The target is the Activator of Hsp90 ATPase 1 family protein from Pseudomonadota.

Target sequence: MTALYDGLQFKTPLEAQWAAFFDLAGWEWRVNPSPVGDWSPDLRVSFPCGHTECSGSHTLLVSVLPISNVEDFGTHPALSYSYSVPGTKADAGAVFGSSPTVTRWEMAHGAGGGLDDVTYWVENASALWTKAATLVS

Starting antibody, with heavy (HC) and light (LC) chains each numbered sequentially from the first residue: VH: EVQLVESGGGLVQPGGSLRLSCAASGYTFIVGWIHWVRQAPGKGLEWIGGIRVYTGNTIFSPKFKGRFTISADTSKNTAYLQMNSLRAEDTAVYYCARSYGRSRLAYWGQGTLVTVSS VL: DIQMTQSPSSLSASVGDRVTITCRASSSDDDDEYHWYQQKPGKAPKLLIYSASNLASGVPSRFSGSRSGTDFTLTISSLQPEDFATYYCQQDGFFPGGATFGQGTKVEIK

Predicted structure:
């Protein structure tokens, strides 16, 4: 089942809702980035970071999955790309599920790093997620 | 139908200020970006900057940062270009455009002429 | 600063000719997208090709686009009288964001 957002036809309503969410959160996004080996990400996203070590932003290659529990991401190929994605400028592969709390990646940030999710980077993520759903058709 | 209508152009003296308006209709105004692009007589297109309507964040060509500002009023479905310290070389037709994504300029207004002359 | 350099600046061609316009970006990144616009005299620009090779809505199939690294090509396979216009390429920069245009290519029909 496809959905329309921002003049684009997305493969699923969930992908469209993520795109709308990124716009509301001030993130940048593109659809259908180039494959990484056998893995085909659904989206490329970027968001600002204030540390100069981060070059002003972070970039993720994202698989969108209809999954409602972080533990159900399992060994998805996206998660094998921590701290870099070879041949790209992305900081990590990421999986984004059915809500902002069901997201996971691992990247460097400032002088440190580790596991991350959307709620660490987006204030009021739950409210924006609900609003994003209203913008998809 | 998506429609964008620019207004506010006219004759202004060097050193003056002018605010252009871009009235938008036919789509959900908070979705996406509005950009300003100008074209001097006989010249090519020159991107000025854009605004993500929902967040208010702006991006600018380095040439225009500081002299021009961009804003939007969601209650009026209107974006604005504020131009200050105008010079003769700012004489141009000014277009607003709605993008898909950040800068794929899918819809354009018909433009408004600004003439800077003493 | 990104520069988009178009070639040629102008050309004359006959109806039915194959026309090729090129554009070169000063730097290339897989994150950036590239678009082509058509502008007829006295009119606003119109999106023609997006993401290097996709036709915008309502654009005839005689138009096509391609990318090779930093080089971008717009082709009109069989020039029609209504194709008299100036064509612009544009970089839709991902990071940093931007909308830099090439200087334009004027296509005149003999």
């Amino acid at each position: 089942m496809t959905a329309l957002y921002d003049g684009l036809q997305f493969k699923t309503p969930l992908e469209a809702q993520w795109a709308a969410f990124f716009d509301l959160a001030g993130w940048e996004w593109r659809v259908n980035p180039s494959p990484v080996g056998d893995w085909s990400p659904d989206l490329r996203v970027s968001f600002p970071c204030g540390h100069t070590e981060c070059s002003g932003s972070h970039t993720l290659l994202v698989s969108v999955l209809p999954i409602s529990n972080v533990e159900d991401f399992g060994t998805h190929p996206a998660l094998s790309y921590s701290y870099s994605v070879p041949g790209t400028k992305a900081d990590a592969g990421a999986v984004f599920g059915s809500s902002p709390t069901v997201t996971r990646w691992e990247m460097a940030h400032g002088a440190g790093g580790g596991l991350d999710d959307v709620t660490y980077w987006v204030e009021n993520a739950s409210a924006l997620w609900t609003k994003a759903a209203t913008l998809v058709s | 139908e998506v429609q964008l209508v620019e207004s506010g152009g006219g004759l202004v003296q060097p050193g003056g200020s002018l605010r252009l308006s871009c009235a938008a209709s036919g789509y959900t105004f908070i979705v996406g970006w509005i950009h300003w692009v100008r074209q001097a007589p006989g010249k090519g297109l020159e991107w000025i900057g854009g605004i993500r309507v929902y967040t208010g964040n702006t991006i600018f060509s380095p040439k225009f940062k500081g002299r021009f500002t961009i804003s939007a009023d969601t209650s009026k479905n209107t974006a604005y270009l504020q131009m200050n310290s105008l010079r003769a070389e700012d004489t141009a037709v000014y277009y607003c455009a709605r993008s898909y994504g950040r800068s794929r300029l899918a819809y354009w207004g018909q433009g408004t002429l600004v003439t800077v002359s003493s | 600063d990104i520069q988009m350099t178009q070639s040629p600046s102008s050309l004359s061609a006959s109806v039915g000719d194959r026309v090729t316009i090129t554009c070169r970006a000063s730097s290339s990144d897989d994150d950036d997208e590239y678009h082509w616009y058509q502008q007829k005299p006295g009119k606003a620009p119109k999106l023609l090709i997006y993401s290097a090779s996709n036709l915008a809505s309502g654009v005839p199939s005689r138009f096509s686009g391609s990318r090779s690294g930093t080089d971008f090509t717009l082709t009109i396979s069989s020039l029609q009288p209504e194709d008299f216009a100036t064509y612009y390429c544009q970089q839709d920069g991902f990071f940093p964001g931007g909308a830099t245009f090439g200087q334009g290519t004027k296509v005149e029909i003999k």

Every structure here, and every verdict on binding, comes from computation; nothing has been measured.

## Trial 1: HC position 31

Val31 sits in CDR-H1 of the HC, where its small nonpolar side chain rests against target Tyr5, Asp6 and Leu135. The trial makes one substitution in the starting design: histidine in place of Val31. Can a polar ring fill this spot?

Result: The variant is expected to be a much weaker binder, so the starting design remains the running best. His31 has no reliably predicted placement, and no new contacts can be read. A likely reason is that histidine is more polar and bulkier than valine, a poorer match for Leu135.

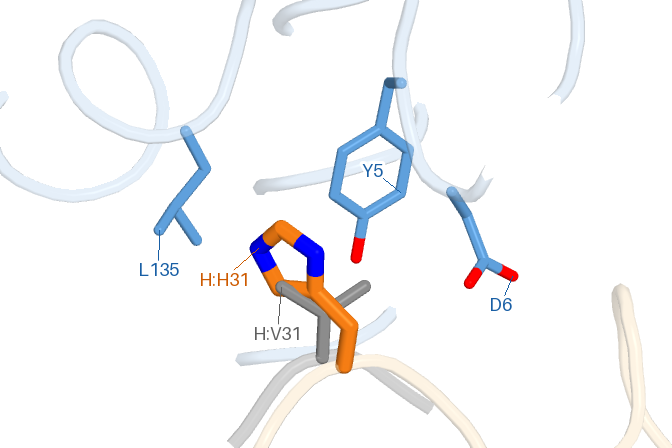
HC histidine in place of Val31, with the old side chain gray, the new one orange, and target Tyr5, Asp6 and Leu135 blue. Each close-up shows one of several predicted models, with close polar atoms joined by dashes; the discussion ignores those that don't recur across predictions.

## Trial 2: HC positions 100 and 101, LC positions 32 and 95

Four substitutions go into the running best together. In CDR-H3, histidine comes in place of Tyr100, which lies against target Asp6 and Gly7, and phenylalanine in place of Gly101, whose backbone hydrogen-bonds to Asp6. In the LC, tyrosine comes in place of Asp32 (CDR-L1), which only grazes target Arg30, and valine in place of Phe95 (CDR-L3), which rests on Ser57. How does the set fare?

Result: It underperforms the running best in silico by a wide margin and is dropped. None of the four new residues is placed with confidence. Phenylalanine may be too large where glycine brings its backbone close to Asp6, but with four changes at once the blame can't be assigned.

## Trial 3: HC position 31, LC positions 31 and 94

This trial combines isoleucine in place of HC Val31, glycine in place of LC Asp31, and serine in place of LC Phe94. Val31 still covers target Tyr5, Asp6 and Leu135. Asp31, in CDR-L1, forms a salt bridge with Arg44 and lies against it, while its backbone hydrogen-bonds to Arg30. Phe94, in CDR-L3, spreads over Glu28, Trp29, Arg30, Arg44, Val45 and Ser46. Which of these contacts survive?

Result: Few do, and the variant is predicted to bind far worse; the running best is unchanged. Ile31 makes only light contact with Tyr5, Asp6, Asp23, Leu24 and Leu135. Gly31 keeps the backbone bond to Arg30 but loses Arg44, and Ser94 is left with slight contact to Glu28, Arg30 and Arg44. Nearby, LC Gly93 gains a backbone hydrogen bond to Arg30 and Phe95 reaches Ser46, while HC Arg52 and Arg102 both lose their salt bridges with Glu28. Serine is probably too small and polar to replace the broad aromatic surface of Phe94, though the trial doesn't isolate it.

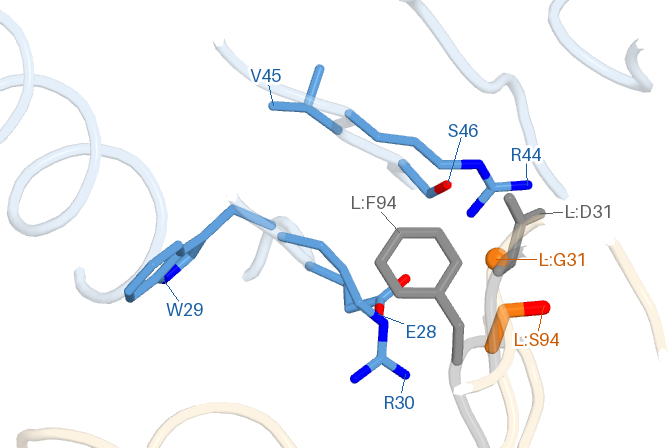
LC serine in place of Phe94 and glycine in place of Asp31, with target Glu28, Trp29, Arg30, Arg44, Val45 and Ser46.

## Trial 4: HC positions 31 and 101, LC positions 29 and 92

Histidine again replaces HC Val31, now alongside lysine in place of HC Gly101, threonine in place of LC Asp29, and glutamine in place of LC Asp92. Val31 touches target Tyr5, Asp6 and Leu135, and the backbone of Gly101 hydrogen-bonds to Asp6. Asp29, in CDR-L1, pairs with Lys89. Asp92, in CDR-L3, forms a salt bridge with Arg30 and a backbone hydrogen bond to it. Do the three companions change the picture for His31?

Result: The combination is computed to be strongly unfavorable and is not kept. None of the new side chains has a dependable position. His31 was enough for a large predicted loss by itself, so the others can't be judged separately. Threonine and glutamine do remove two negative charges that face positive target residues, which plausibly adds to the harm.

## Trial 5: HC positions 28 and 100, LC positions 29 and 32

The substitutions are lysine in place of HC Thr28, arginine in place of HC Tyr100, leucine in place of LC Asp29, and glycine in place of LC Asp32. Thr28 makes slight contact with target Leu135, Tyr100 lies against Asp6 and Gly7, Asp29 pairs with Lys89, and Asp32 grazes Arg30. Would extra positive charge on the HC make up for less negative charge on the LC?

Result: Not in the predictions: the variant is expected to be a far weaker binder, and the running best stands. No replacement is confidently placed. Leucine can't form the salt bridge that Asp29 makes with Lys89, which is one possible cause among four changes.

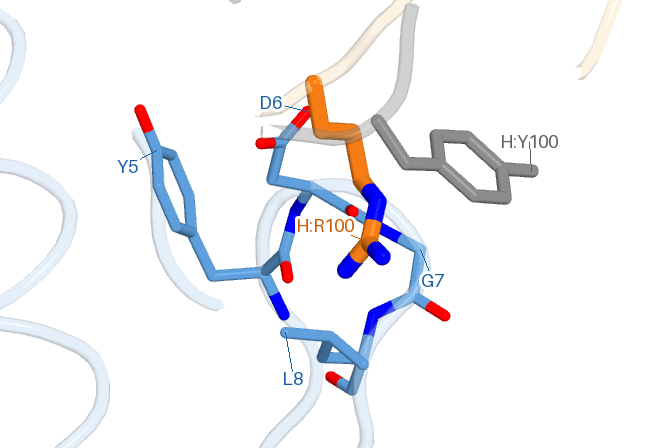
HC arginine in place of Tyr100, laid onto the earlier design's pose, with target Tyr5, Asp6, Gly7 and Leu8.

## Trial 6: HC positions 30, 100 and 102

All three substitutions are in the HC: methionine in place of Ile30, phenylalanine in place of Tyr100, and valine in place of Arg102. Ile30, in CDR-H1, brushes target Lys131. Tyr100 rests on Asp6 and Gly7, and Arg102, also in CDR-H3, lies along Glu28 and forms a salt bridge with it. Is a more nonpolar heavy chain an advantage?

Result: This one underperforms in silico by a large margin and is set aside. The three new residues lack a trustworthy placement. Valine can't keep the charge pair with Glu28, but the contacts don't show whether that or another change drives the result.

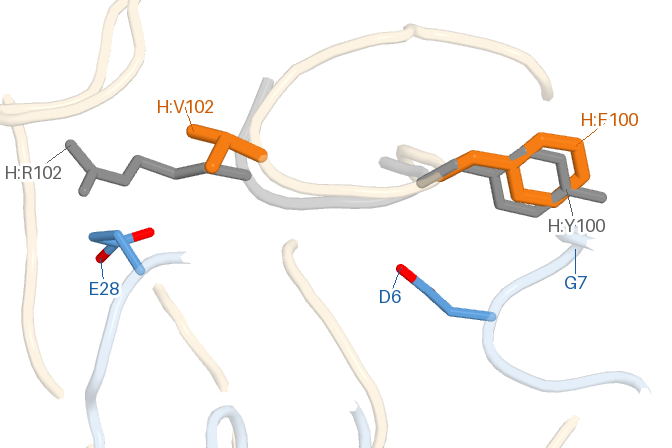
HC phenylalanine in place of Tyr100 and valine in place of Arg102, with target Asp6, Gly7 and Glu28.

## Trial 7: HC positions 52, 54 and 102

Here tyrosine comes in place of HC Arg52, leucine in place of Tyr54, and threonine in place of Arg102. Arg52, in CDR-H2, forms salt bridges with target Asp23 and Glu28, lies against Gly26, and uses its side chain to hydrogen-bond to the backbone of Gly26 and Trp27. Tyr54, in the same loop, covers Leu24 and Lys131. Arg102 pairs with Glu28. What happens when both arginines go?

Result: The variant is predicted to bind much worse, and nothing is carried forward. None of the replacements settles into a clear position. The likeliest loss is at position 52, since uncharged tyrosine can't form salt bridges with two acidic residues, but the trial doesn't separate the three.

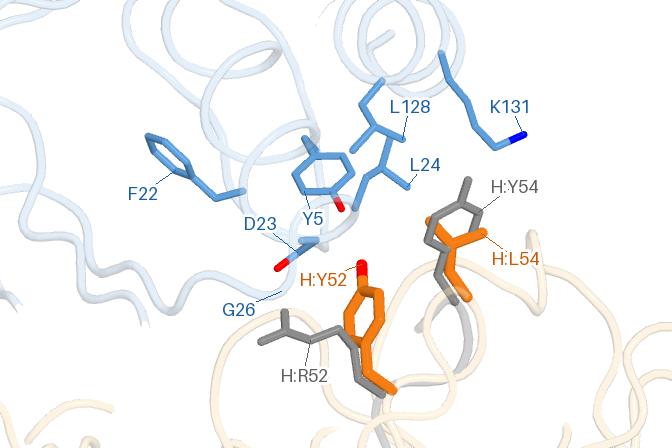
HC tyrosine in place of Arg52 and leucine in place of Tyr54, laid onto the earlier design's pose, with target Tyr5, Phe22, Asp23, Leu24, Gly26, Leu128 and Lys131.

## Trial 8: HC position 100

A single substitution is tested: valine in place of HC Tyr100, the CDR-H3 residue that lies against target Asp6 and Gly7. Is the large aromatic side chain needed here?

Result: Apparently not. The valine variant outperforms its parent in silico and becomes the running best. Val100 now rests on Leu8 instead of Asp6 and Gly7. A small nonpolar side chain is a natural partner for leucine, which probably helps, and with only one change the predicted gain belongs to this substitution.

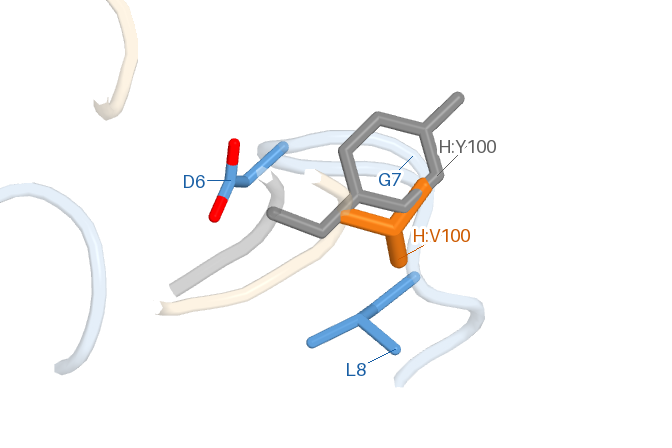
HC valine in place of Tyr100, with target Asp6, Gly7 and Leu8.

## Trial 9: HC positions 31, 54 and 55, LC position 29

Starting from the design with Val100, this trial puts phenylalanine in place of HC Val31, leucine in place of HC Tyr54, phenylalanine in place of HC Thr55, and glutamine in place of LC Asp29. Val31 covers target Tyr5, Asp6 and Leu135; Tyr54 covers Leu24 and Lys131; Thr55, in CDR-H2, grazes Asp23, Leu24 and Gly26; and Asp29 pairs with Lys89. Does added aromatic bulk on the HC help?

Result: The set is computed to be highly unfavorable, so the Val100 design stays in place. None of the four can be positioned with confidence. Glutamine resembles aspartate in polarity but has no charge to offer Lys89, a plausible part of the loss that can't be separated from the rest.

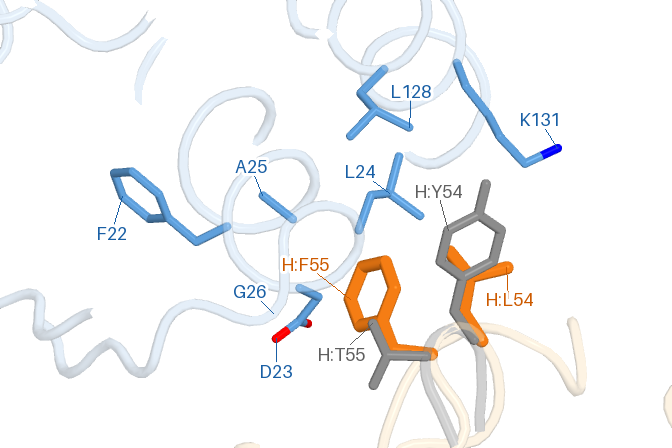
HC phenylalanine in place of Thr55 and leucine in place of Tyr54, laid onto the earlier design's pose, with target Phe22, Asp23, Leu24, Ala25, Gly26, Leu128 and Lys131.

## Trial 10: HC positions 33 and 102, LC position 94

The substitutions are tyrosine in place of HC Trp33, threonine in place of HC Arg102, and leucine in place of LC Phe94. Trp33, in CDR-H1, makes slight contact with target Glu28, and Arg102 has its salt bridge there. Phe94 spans Glu28, Trp29, Arg30, Arg44, Val45 and Ser46. Can leucine, still nonpolar, do the work of phenylalanine?

Result: The variant is expected to be a much weaker binder and is discarded. The whole pose shifts. Tyr33 still only grazes Glu28, Thr102 moves against Arg30, and Leu94 keeps just Arg30 and Arg44. HC Val100 reaches Asp6, and the backbone of Gly101 bonds to Asp23 and to the backbone of Trp29. In exchange, Val31 leaves Asp6, and Arg52 loses its salt bridge with Asp23 and its bond to the backbone of Trp27. Leucine has no aromatic ring and covers less of the target, a likely contributor.

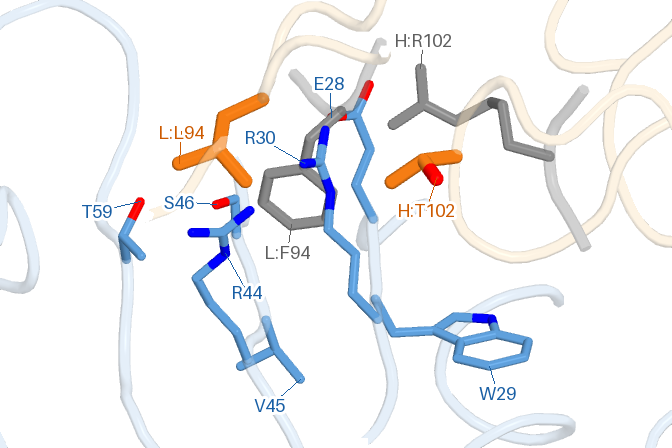
LC leucine in place of Phe94 and HC threonine in place of Arg102, with target Glu28, Trp29, Arg30, Arg44, Val45, Ser46 and Thr59.

## Trial 11: HC position 33, LC positions 93, 95 and 98

Tyrosine again comes in place of HC Trp33, this time with three changes in CDR-L3: valine in place of Gly93, tyrosine in place of Phe95, and serine in place of Gly98. Trp33 grazes target Glu28, Gly93 grazes Arg30, Phe95 lies against Glu28, Ser46 and Ser57, and Gly98 has no steady contact. How does Tyr33 fare in this company?

Result: The variant is predicted to bind better, and all four substitutions enter the running best. Tyr33 now hydrogen-bonds to Glu28, Tyr95 keeps all three of its predecessor's neighbors, and Val93 and Ser98 contact the target no more than before. LC Asp29 also lies against Lys89 and LC Glu33 gains a salt bridge with Arg30, while LC Asp31 loses its own with Arg44. The polar hydroxyl of Tyr33 probably suits acidic Glu28, though the gain belongs to the group.

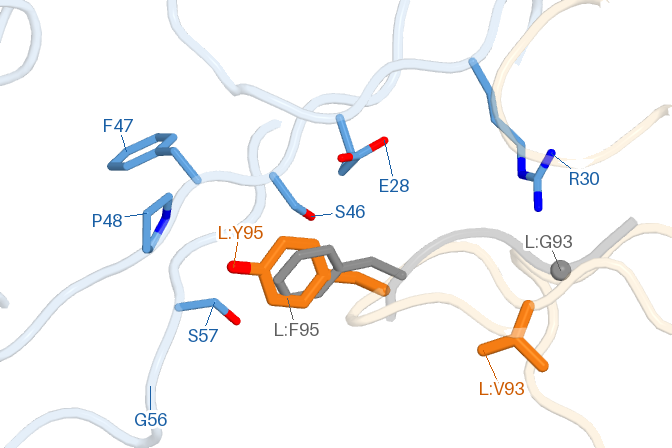
LC tyrosine in place of Phe95 and valine in place of Gly93, with target Glu28, Arg30, Ser46, Phe47, Pro48, Gly56 and Ser57.

## Trial 12: HC positions 102 and 104, LC position 97

Three substitutions are made: glycine in place of HC Arg102, tyrosine in place of HC Arg104, and proline in place of LC Gly97. Arg102 holds its salt bridge with target Glu28. Arg104, near the end of CDR-H3, grazes Leu8, and Gly97, in CDR-L3, has no steady contact. Is it worth giving up the charge pair at Glu28?

Result: In this combination, yes: the variant outperforms the running best in silico and replaces it. The backbone of Gly102 hydrogen-bonds to Asp6 and Arg30, Tyr104 still only grazes Leu8, and Pro97 rests on Glu28. Tyr33 also lies against Glu28, Val100 reaches Gly7, and Gly101 and Asp6 bond backbone to backbone. On the LC, Asp31 loses its backbone bond to Arg30, and Glu33 loses its contact and salt bridge there. Having no side chain, glycine may let the loop's backbone come closer to the target, but the three effects aren't separated.

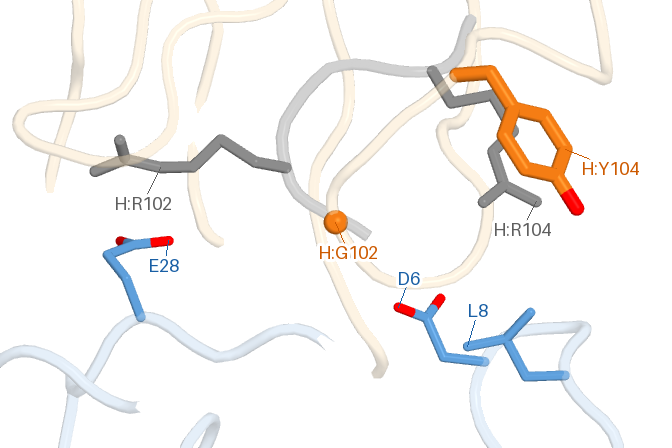
HC glycine in place of Arg102 and tyrosine in place of Arg104, with target Asp6, Leu8 and Glu28.

## Trial 13: LC position 92

LC Asp92, in CDR-L3, forms a salt bridge with target Arg30. The only substitution is glutamate in place of Asp92, which keeps the charge and lengthens the side chain. Does the extra length matter?

Result: The two are computed to be about equally favorable, and the running best keeps its aspartate. Glu92 makes the same salt bridge with Arg30. The retained negative charge probably explains why so little changes.

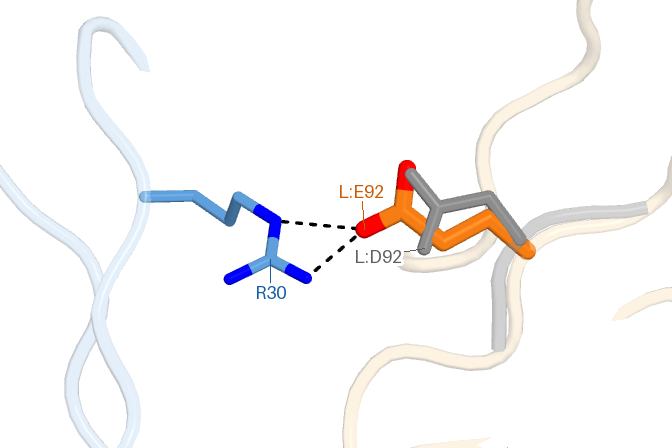
LC glutamate in place of Asp92, with target Arg30.

## Trial 14: LC position 30

Asp30, in CDR-L1 of the LC, makes only slight contact with target Gly87. Lysine in place of Asp30 reverses the charge. Does the prediction respond?

Result: Hardly at all: the variant is expected to bind about as well as its parent, and it isn't carried forward. Lys30 grazes Gly87 just as the aspartate does. Glycine has no charged side chain, so the reversal likely has little to act on.

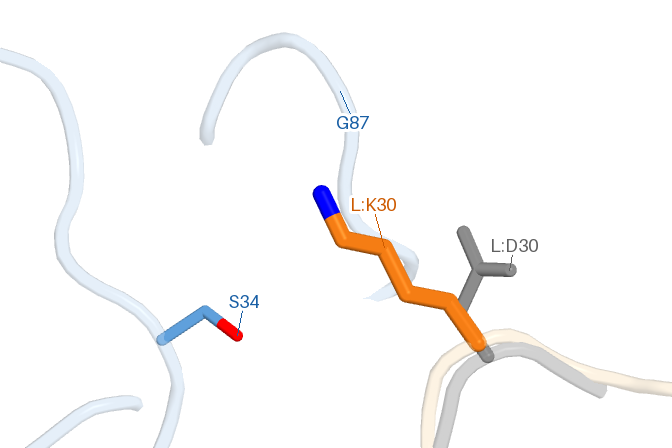
LC lysine in place of Asp30, with target Ser34 and Gly87.

## Trial 15: HC positions 28 and 54, LC position 31

This trial puts valine in place of HC Thr28, proline in place of HC Tyr54, and glutamate in place of LC Asp31. Thr28 grazes target Leu135. Tyr54 now covers Leu128 as well as Leu24 and Lys131. Asp31 lies against Arg44 and forms a salt bridge with it. Is any of these positions forgiving?

Result: As a set, the changes are predicted to bind worse, a plain loss rather than a large one, and the running best is kept. Val28 has no steady contact, Pro54 only grazes Asp23 and Leu24, and Glu31 stays beside Arg44 without the salt bridge. HC Val31 also leaves Asp6. Proline lacks the broad aromatic ring of tyrosine, which probably accounts for some of the loss.

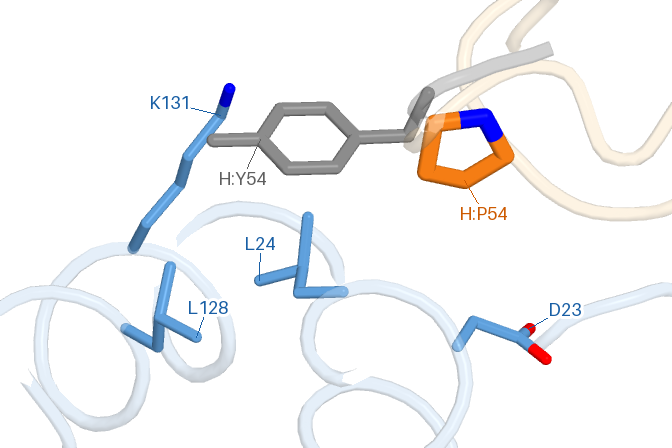
HC proline in place of Tyr54, with target Asp23, Leu24, Leu128 and Lys131.

## Trial 16: HC position 104

Tyr104 of the HC makes only slight contact with target Leu8. The single substitution is leucine in place of Tyr104. Does so lightly engaged a residue matter?

Result: It seems to matter a great deal, as the variant underperforms in silico by a wide margin and is rejected. Leu104 has no steady contact. HC Ile30 leaves Leu135, Val100 leaves Gly7, and the backbone pairing of Gly101 with Asp6 is lost. Two bonds appear: the Arg52 side chain to the backbone of Asp23, and the backbone of LC Asp92 to Arg30. The slight contact at Leu8 doesn't explain so large a drop, and its cause remains open.

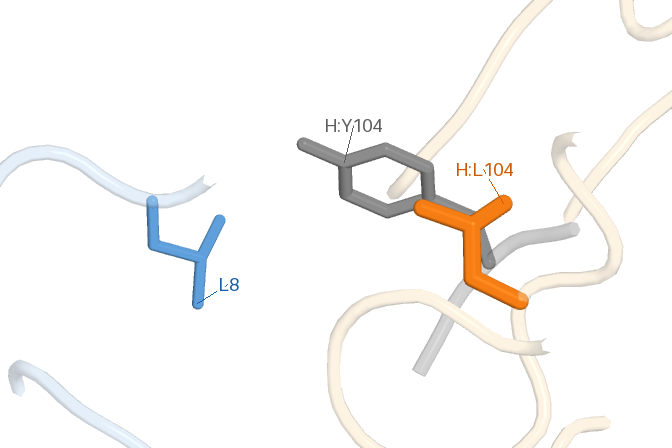
HC leucine in place of Tyr104, with target Leu8.

## Trial 17: HC positions 30, 98, 101 and 103

Four HC substitutions are combined: leucine in place of Ile30, tyrosine in place of Arg98, arginine in place of Gly101, and proline in place of Ser103. Ile30 rests on target Leu135. In CDR-H3, Arg98 forms a salt bridge with Asp6, Gly101 makes backbone hydrogen bonds to the same residue, and Ser103 lies against Arg30. Can an arginine at 101 stand in for the one removed at 98?

Result: The prediction says no: the variant is expected to be a far weaker binder, and the running best is unchanged. Arg101 lies against Leu8 and Trp29 rather than pairing with Asp6, Leu30 and Tyr98 have no steady contact, and Pro103 only grazes Arg30. HC Val31 trades Tyr5, Asp6 and Leu135 for Asp23, while LC Glu33 gains a salt bridge with Arg30. Uncharged tyrosine can't replace the salt bridge to Asp6, a likely but unisolated part of the loss.

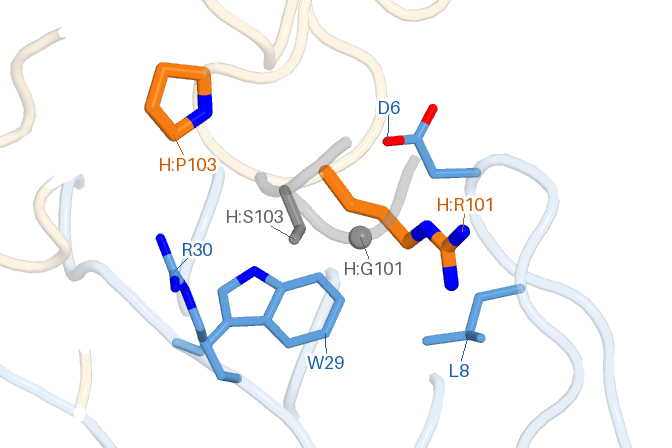
HC arginine in place of Gly101 and proline in place of Ser103, with target Asp6, Leu8, Trp29 and Arg30.

## The overall best design

The overall best is the design from trial 12, which combines the substitutions of trials 8, 11 and 12. It is predicted to bind far better than the starting antibody.

Final sequence: VH: EVQLVESGGGLVQPGGSLRLSCAASGYTFIVGYIHWVRQAPGKGLEWIGGIRVYTGNTIFSPKFKGRFTISADTSKNTAYLQMNSLRAEDTAVYYCARSVGGSYLAYWGQGTLVTVSS VL: DIQMTQSPSSLSASVGDRVTITCRASSSDDDDEYHWYQQKPGKAPKLLIYSASNLASGVPSRFSGSRSGTDFTLTISSLQPEDFATYYCQQDVFYPPSATFGQGTKVEIK

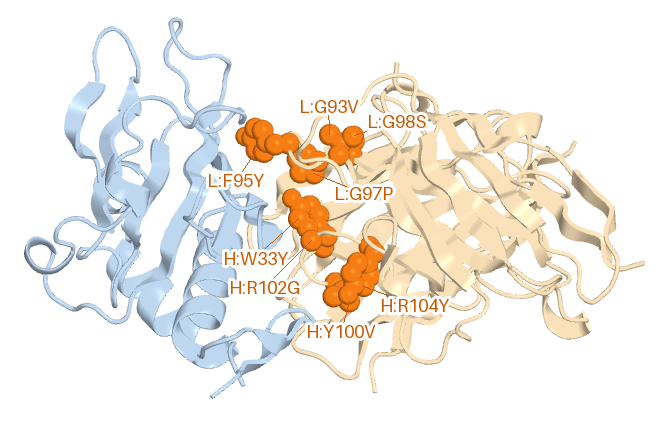
The whole final complex, with the target pale blue, the binder pale orange, and the side chains that differ from the start as orange spheres.

## What this target wants from a binder

The predictions favor small nonpolar side chains at two HC positions. Val31 sits by Tyr5, Asp6 and Leu135; histidine alone is costly there, and isoleucine and phenylalanine appear only in losing groups. At position 100, valine beside Gly7 and Leu8 is the one gain isolated to a single change.

Charge should be matched. HC Arg52 answers Asp23 and Glu28, and HC Arg98 answers Asp6. On the LC, Asp29 faces Lys89, Asp31 faces Arg44 and Asp92 faces Arg30. Uncharged replacements at these positions occur only in losing groups, so their separate costs are unknown. At position 92, glutamate serves about as well as aspartate.

Aromatic breadth is favored at HC Tyr54, over Leu24, Leu128 and Lys131, and at LC Phe94, which spans Glu28 to Ser46. Smaller replacements at both lose, though always in company. Tyrosine at HC 33 and LC 95 belongs to a winning group, but Tyr33 also appears in a losing one.

In CDR-H3, glycine at 101 and 102 lets the backbone bond to the target. Every side chain tried at 101 comes in a losing group, as do valine and threonine at 102. Tyr104 is worth keeping, since leucine alone is costly there for reasons the contacts don't show. LC position 30 looks free to vary, as even a reversed charge changes little.